# Mutations in a minibinder designed against a RICIN domain-containing protein

The target was a RICIN domain-containing protein from Micromonosporaceae.

Target sequence: MGSGRCVDVPGFSTTSGTQLDLWDCNGGGNQSWNWAANKQVQIYGTKCMTVGGTGTTAGDPVVIADCTGAAAQQWDLNADQTVTSVANPALCLDASGGGTGNGTAVDVWYCNGGTHQAWTRG

Starting binder sequence: MLEKLEKMTPEELTSFAFLNGRLIAIAAKKNGRKLTPEEKELRKIGKKYIKLMELPPSERKKLLHMPEEFKKDRKIMIRILAKVLQ

Backbone model:
């Protein structure tokens, strides 16, 4: 994951709507994302990385939610290490405010080429 | 594609043009080919506006939404994106 930290579900939460954050990579199940069919990025076998809020707006939080196949749960990993939302391909997976520390919230934002929008599969 | 591009806000279009210009350049380098003049223009325009995304919304709107230069560049971005992504 970008910046040397991993995309993390705080506290091993299984609650839909829980916003993702950055955290030190620890191999835990709450950081074990599976890039599945239909462009879904899954955790816990049943939850999907999801654009929350409106699902299409810059600044919307990225959360877990039950997998439904909605476009807000579909992502493309691009050759430049950006991850873009299928629901709105003008938006990149983003570490909020350019933060790098543990607990930095994950959202979607306009793609700007910054390192806080560069990701690798874990 | 054209309909979706025309519905994008100035911010969304700028982001999308920047991203796709960058991805096109990476693919061209990987395949040993030169960018076409249109691809070079897309790269130039996408880079031109991307740093404005860091401004507060009110300031960003003054610079992107009504200036004649952006209106011209918007038409160019839409034309090129519709062609290269169809």
């Amino acid at each position: 994951m970008g910046s040397g930290r991993c995309v993390d579900v705080p506290g091993f939460s299984t609650t839909s709507g829980t916003q993702l954050d950055l955290w030190d990579c620890n191999g835990g199940g709450n950081q074990s994302w599976n890039w599945a069919a239909n462009k879904q990025v899954q955790i816990y076998g049943t939850k999907c990385m999801t654009v929350g809020g409106t699902g299409t707006t810059a600044g919307d939080p990225v959360v877990i939610a039950d997998c439904t196949g909605a476009a807000a749960q579909q992502w493309d990993l691009n050759a430049d290490q950006t991850v873009t939302s299928v629901a709105n391909p003008a938006l990149c997976l983003d570490a909020s405010g350019g933060g790098t520390g543990n607990g930095t919230a994950v959202d979607v934002w306009y793609c700007n080429g910054g390192t806080h929008q560069a990701w690798t599969r874990g | 594609m054209l309909e979706k591009l025309e519905k994008m806000t100035p911010e969304e279009l700028t982001s999308f043009a920047f991203l796709n210009g960058r991805l096109i350049a990476i693919a061209a380098k990987k395949n040993g080919r030169k960018l076409t003049p249109e691809e070079k223009e897309l790269r130039k325009i996408g880079k031109k506006y991307i740093k404005l995304m860091e401004l507060p919304p009110s300031e960003r709107k003054k610079l992107l939404h009504m200036p004649e230069e952006f209106k011209k560049d918007r038409k160019i971005m839409i034309r090129i994106l519709a062609k290269v992504l169809q």

All structures and binding effects described here were computed, not measured.

## 1. E12Q+F18M+I50L

With E12Q+F18M+I50L, predicted affinity fell sharply versus the starting design, which remained the running best. Binder Glu12 had hydrogen-bonded to target Asn88 and touched Ala90, while binder Phe18 and Ile50 had both rested against target Asn112. The mutant had no reliable bound structure. These mild-looking mutations removed a charge, an aromatic ring and a β-branch at once, so their effects could not be separated.

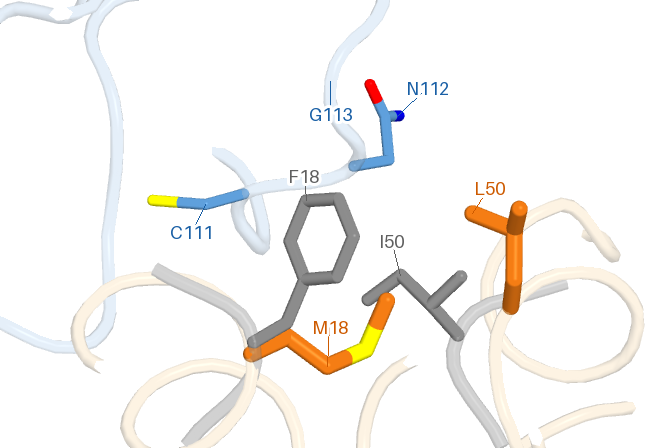
F18M and I50L overlaid on the starting pose, with old side chains gray, new ones orange, and target Cys111, Asn112 and Gly113 blue. In every panel, a dashed line is a polar contact in that particular model; some don't hold up in repeat predictions, and the text doesn't count them.

## 2. S15T+F16M+L23M

S15T+F16M+L23M was predicted to be strongly unfavorable for binding. Along binder helix 2, Ser15 had hydrogen-bonded to the backbone of target Ala90 and Cys111, Phe16 had covered target Pro89 and Ala90, and Leu23 had met target Asn78, Ala79 and Asp80. The mutant could not be placed with confidence. Threonine's extra methyl group or the flexible methionines may have spoiled the fit to these loops.

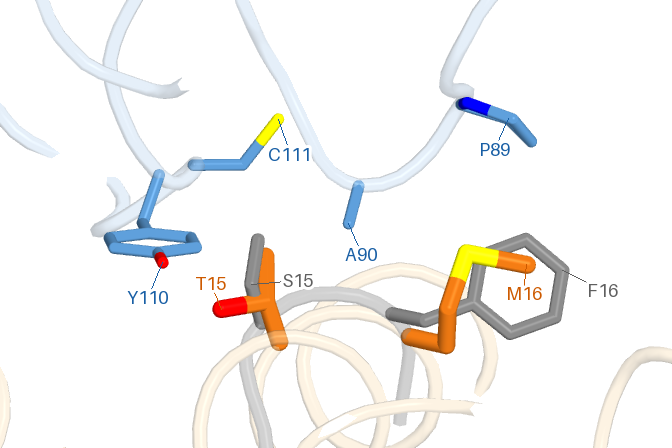
S15T and F16M with target Pro89, Ala90, Tyr110 and Cys111.

## 3. S15F

Carrying S15F, the binder was expected to bind far less readily, and no dependable complex emerged. Binder Ser15 had sat against target Ala90 and Tyr110, within hydrogen-bonding distance of the target backbone. Such a close approach probably left no room for a phenyl ring.

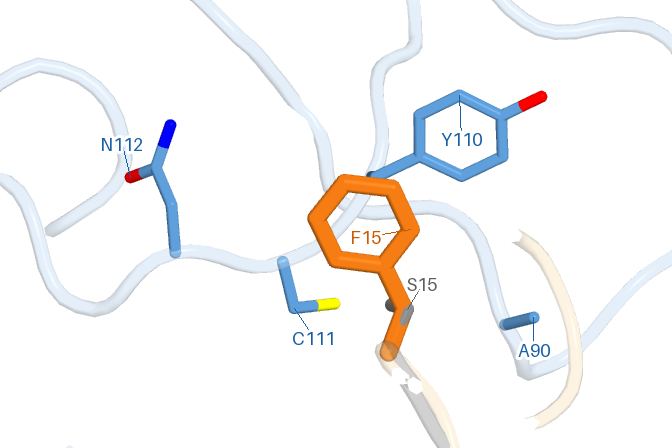
S15F overlaid on the starting pose, with target Ala90, Tyr110, Cys111 and Asn112.

## 4. E12V+R22H+L23F

The modelled interface for E12V+R22H+L23F was much worse than that of the running best, and its geometry was uncertain. Binder Arg22, in helix 2, had formed a salt bridge with target Asp80, which a shorter, mostly neutral histidine would struggle to keep. Valine could not reproduce the hydrogen bond from binder Glu12 to target Asn88, and L23F added bulk. Any of these could have contributed.

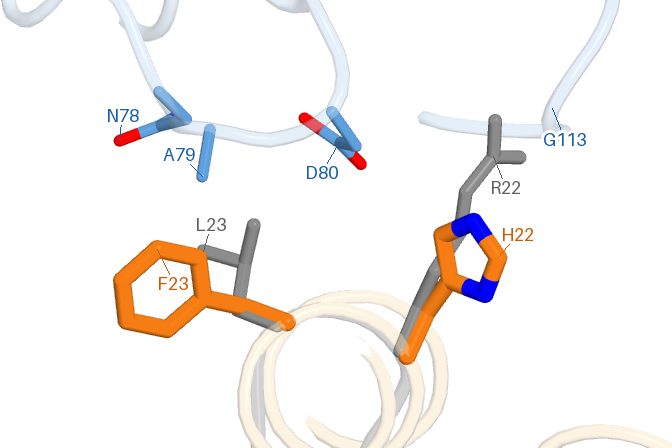
L23F and R22H overlaid on the starting pose, with target Asn78, Ala79, Asp80 and Gly113.

## 5. S15N+E54I+R60Y

Relative to the running best, S15N+E54I+R60Y was predicted to disfavor complex formation strongly, leaving no well-defined binding mode. Binder Glu54 in helix 3 and Arg60 in helix 4 had made no persistent target contact. Suspicion therefore fell on the larger asparagine at binder position 15, close to the target backbone, although that mutation was not tested alone.

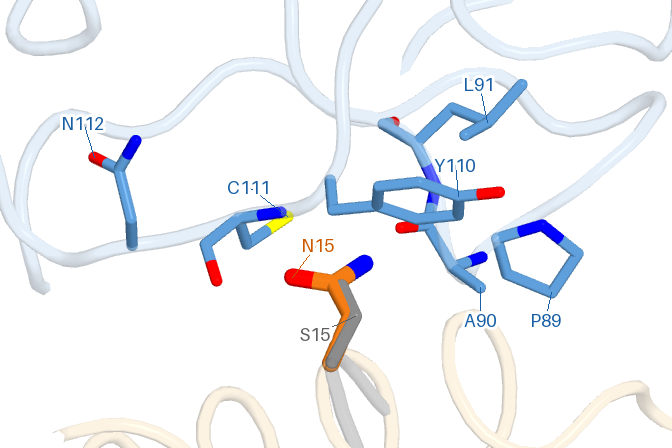
S15N overlaid on the starting pose, with target residues including Ala90, Tyr110 and Cys111.

## 6. E11A

With E11A, predicted affinity was roughly retained, and the mutation was not carried forward. Binder Ala11, in helix 2, touched target Tyr110 as glutamate had, suggesting that the carboxylate was dispensable. Elsewhere, target Trp109 gained a backbone hydrogen bond with binder Met53 and a contact with binder Pro57, and binder Glu54 reached target Asn112. Binder Leu19 lost touch with target Thr82. These shifts brought no net advantage.

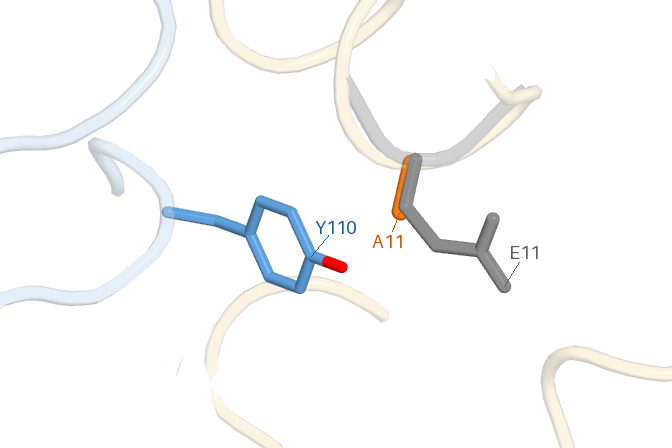
E11A with target Tyr110.

## 7. F18L+L23F+I50K

F18L+L23F+I50K was computed to be highly unfavorable for binding, and its new contacts could not be assigned. Binder Phe18 in helix 2 and Ile50 in helix 3 had given target Asn112 a nonpolar surface to lie against. Shrinking one and charging the other may have disrupted that surface, or the ring at binder position 23 may have crowded target Asn78 to Asp80.

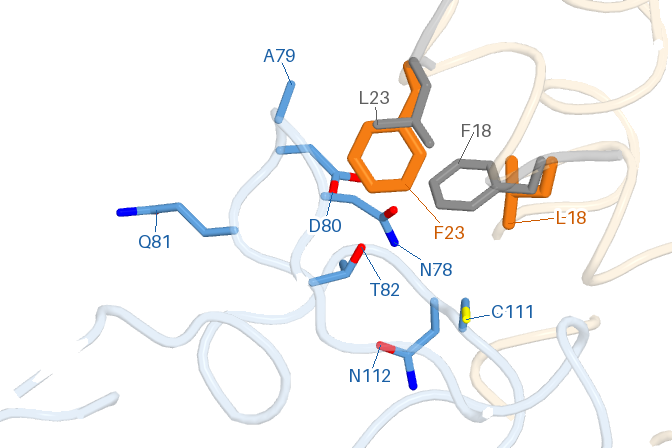
L23F and F18L overlaid on the starting pose, with target Asn78 to Thr82, Cys111 and Asn112.

## 8. S15A

Carrying S15A, the binder was predicted to bind more readily, and this mutant became the running best. Binder Ala15 gave up serine's hydrogen bonds to the backbone of target Ala90 and Cys111, and nestled against target Tyr110 and Cys111. Binder Glu12 also gained a contact with target Tyr110.

Burying a hydroxyl means stripping away its water, a cost that serine's hydrogen bonds may not have repaid. Together with the mutants bearing threonine, phenylalanine or asparagine here, the result suggested a tight site suited to a small nonpolar group.

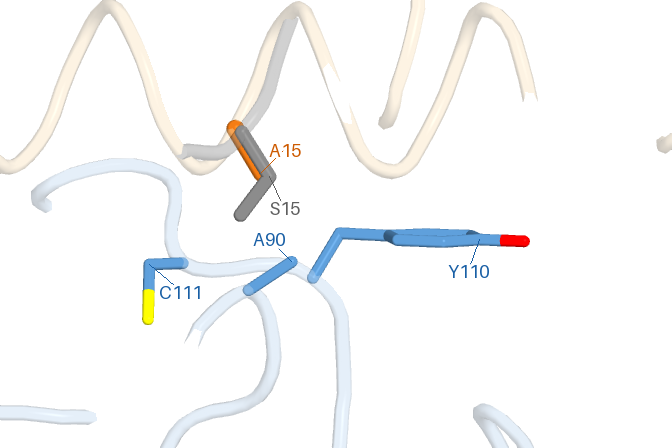
S15A with target Ala90, Tyr110 and Cys111.

## 9. E12R

The computed interface for E12R was far poorer than that of the running best, which now carried S15A. Binder Glu12 had hydrogen-bonded to target Asn88 and leaned on target Ala90 and Tyr110, whereas the mutant found no convincing placement. Arginine is longer, oppositely charged, and a hydrogen-bond donor rather than an acceptor, so it probably could not fill the same role.

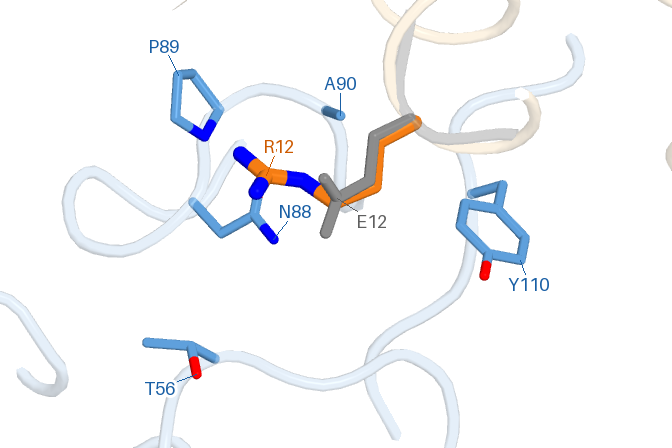
E12R overlaid on the earlier pose, with target residues including Asn88, Ala90 and Tyr110.

## 10. N20Q+P57K+P67S

Relative to the running best, N20Q+P57K+P67S was predicted to favor complex formation, and all three mutations were kept alongside S15A. Binder positions 20 (helix 2), 57 (helix 4) and 67 (a loop) had no lasting target contact before or after, so contacts did not explain the gain. Replacing prolines can alter a binder's backbone preferences, but no single mutation could be credited.

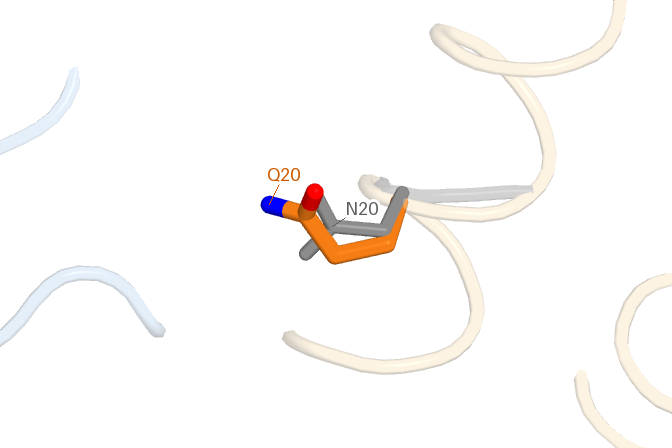
N20Q, with no target residue near enough to be drawn.

## 11. K83E

With K83E, predicted affinity stayed about level with the running best, and the mutation was not adopted. Binder position 83 lay in helix 5, where neither lysine nor glutamate consistently touched the target. That probably explained why even a charge reversal mattered little.

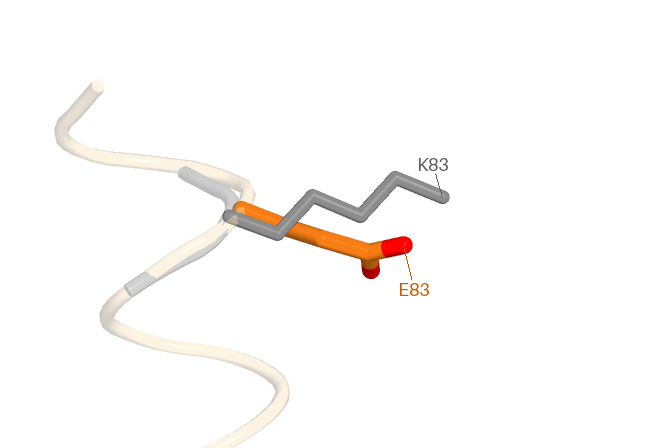
K83E, with no target residue near enough to be drawn.

## 12. F18Y+R60W+M66E

F18Y+R60W+M66E was predicted to be favorable for binding, and all three mutations joined the running best. Binder Tyr18 lay against target Asn112 as phenylalanine had, keeping the ring and adding a hydroxyl. In binder helix 4, Trp60 only grazed target Tyr110, like the arginine before it, and position 66 still made no regular contact. The essentially unchanged contacts revealed neither the cause of the gain nor which mutation supplied it.

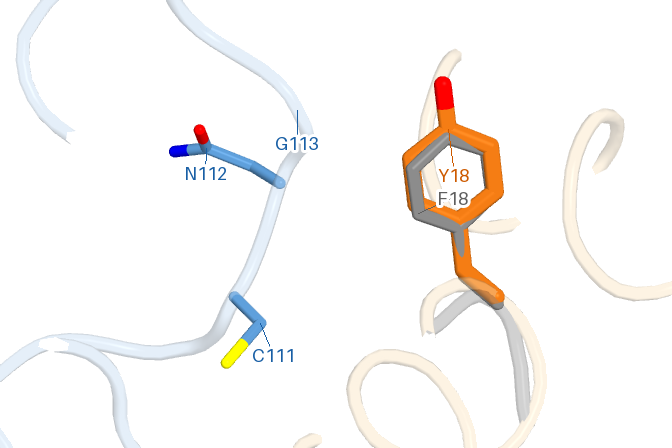
F18Y with target Cys111, Asn112 and Gly113.

## 13. E12D+L19G+L23Y

Carrying E12D+L19G+L23Y, the binder was expected to bind much less readily, and its orientation on the target was unresolved. Binder Leu19 had contacted target Cys111; glycine removed that side chain and may have destabilized helix 2. Aspartate at binder position 12 may have fallen short of target Asn88, while tyrosine at position 23 may have been too large beside target Asn78 to Asp80.

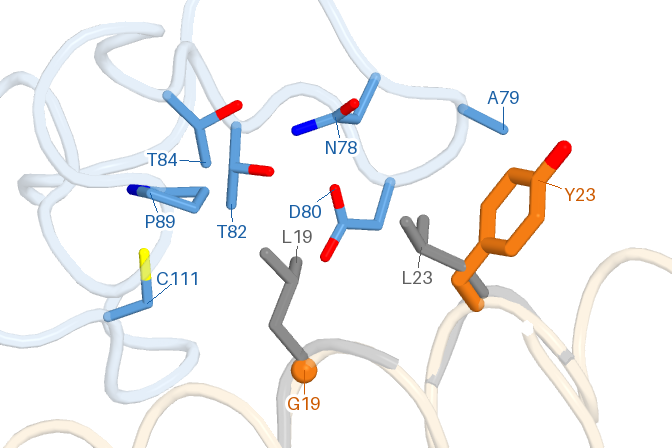
L23Y and L19G overlaid on the earlier pose, with target residues including Asn78, Asp80, Thr82 and Cys111.

## 14. E12R+F16R+L19E

The predicted interface for E12R+F16R+L19E was far worse than that of the running best, with no trustworthy bound arrangement. E12R alone had already caused a large predicted loss. The other mutations put charges where binder Phe16 had covered target Pro89 and Ala90 and binder Leu19 had met target Cys111. Those nonpolar surfaces seemed poor partners for charges, but any added penalty could not be distinguished.

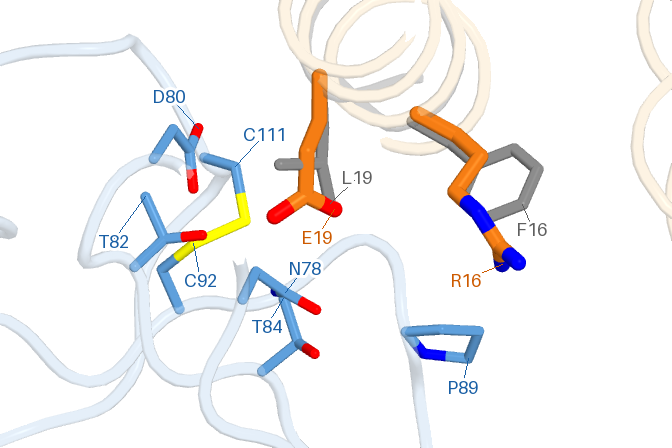
L19E and F16R overlaid on the earlier pose, with target residues including Asp80, Thr82, Pro89 and Cys111.

## 15. E11R

Relative to the running best, E11R was predicted to disfavor complex formation and was dropped. Binder Arg11 still rested on target Tyr110, so the contacts did not account for the decline. Because alanine had been tolerated here, arginine's bulk or positive charge was a likelier cause than loss of the carboxylate.

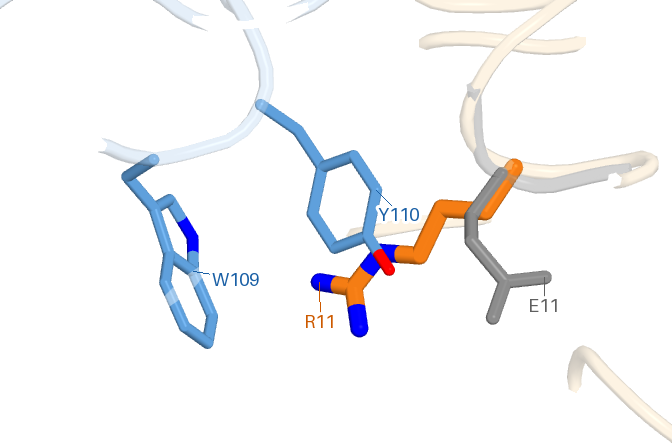
E11R with target Trp109 and Tyr110.

## 16. E11N+R22V+L23K

With E11N+R22V+L23K, predicted affinity was greatly diminished, and no credible complex was obtained. Valine could not preserve the salt bridge from binder Arg22 to target Asp80, and a lysine replacing the neighboring nonpolar Leu23 evidently did not compensate. The contribution of binder Asn11, at a position that had faced target Tyr110, was unknown.

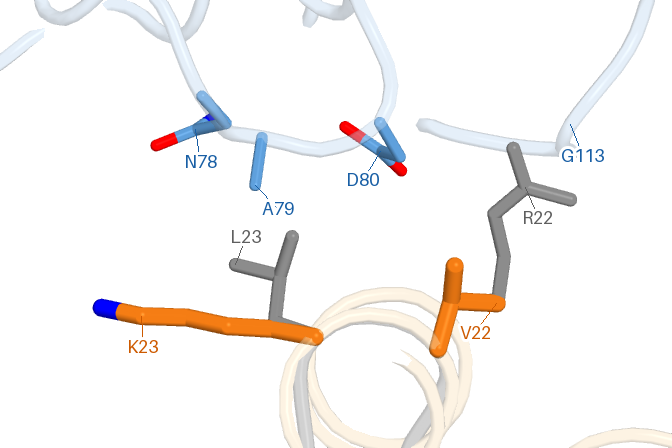
L23K and R22V overlaid on the earlier pose, with target Asn78, Ala79, Asp80 and Gly113.

## 17. E11D+R22Q+M53I

The modelled interface for E11D+R22Q+M53I was much poorer than that of the running best, and too uncertain to describe. Glutamine at binder position 22 was polar but lacked the charge to pair with target Asp80. Binder Glu11 and Met53 (helix 3) had both touched target Tyr110, so their shorter replacements may also have played a part.

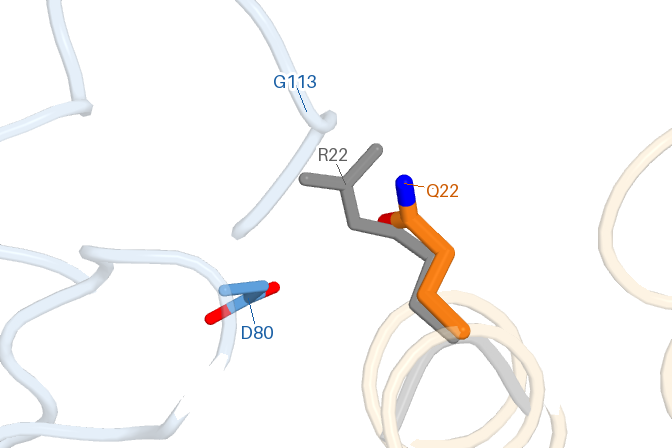
R22Q overlaid on the earlier pose, with target Asp80 and Gly113.

## The final design and what the predictions favored

The best design was mutant 12, which carried S15A+F18Y+N20Q+P57K+R60W+M66E+P67S. It was predicted to bind far better than the starting design, through a confidently modelled interface.

Final binder sequence: MLEKLEKMTPEELTAFAYLQGRLIAIAAKKNGRKLTPEEKELRKIGKKYIKLMELPKSEWKKLLHESEEFKKDRKIMIRILAKVLQ

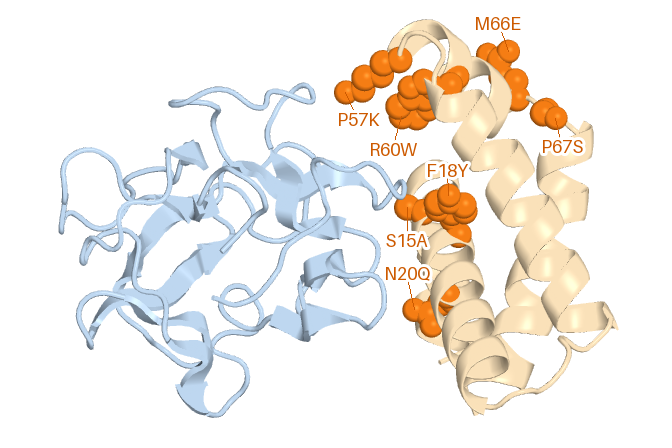
The whole final complex, with the target pale blue, the binder pale orange and side chains that differ from the start as orange spheres.

The predictions favored a binder that laid helix 2 across the target's loops and Tyr110, supported from helix 3 by nonpolar Ile50 and Met53. The clearest preferences, each backed by single mutations, were for a small alanine at binder position 15 and for glutamate over arginine at position 12, opposite target Asn88. Binder position 11 accepted glutamate or alanine.

Other preferences rested on combined mutations and were less certain: binder Arg22 to pair with target Asp80, Phe16 over target Pro89 and Ala90, an aromatic ring at position 18 against target Asn112, and Leu19 against target Cys111. Aliphatic binder Leu23 and the never-mutated Ile26 covered target Ala79 and Asp80. Two gains came from mutations lying mostly or wholly outside the interface, for reasons the contacts did not show.

On the binder, the predictions argued against anything larger than serine at position 15 and against arginine at 11 or 12. More tentatively, they argued against losing the positive charge at 22, placing a ring at 23, or introducing charges at the nonpolar positions 16, 19, 23 and 50.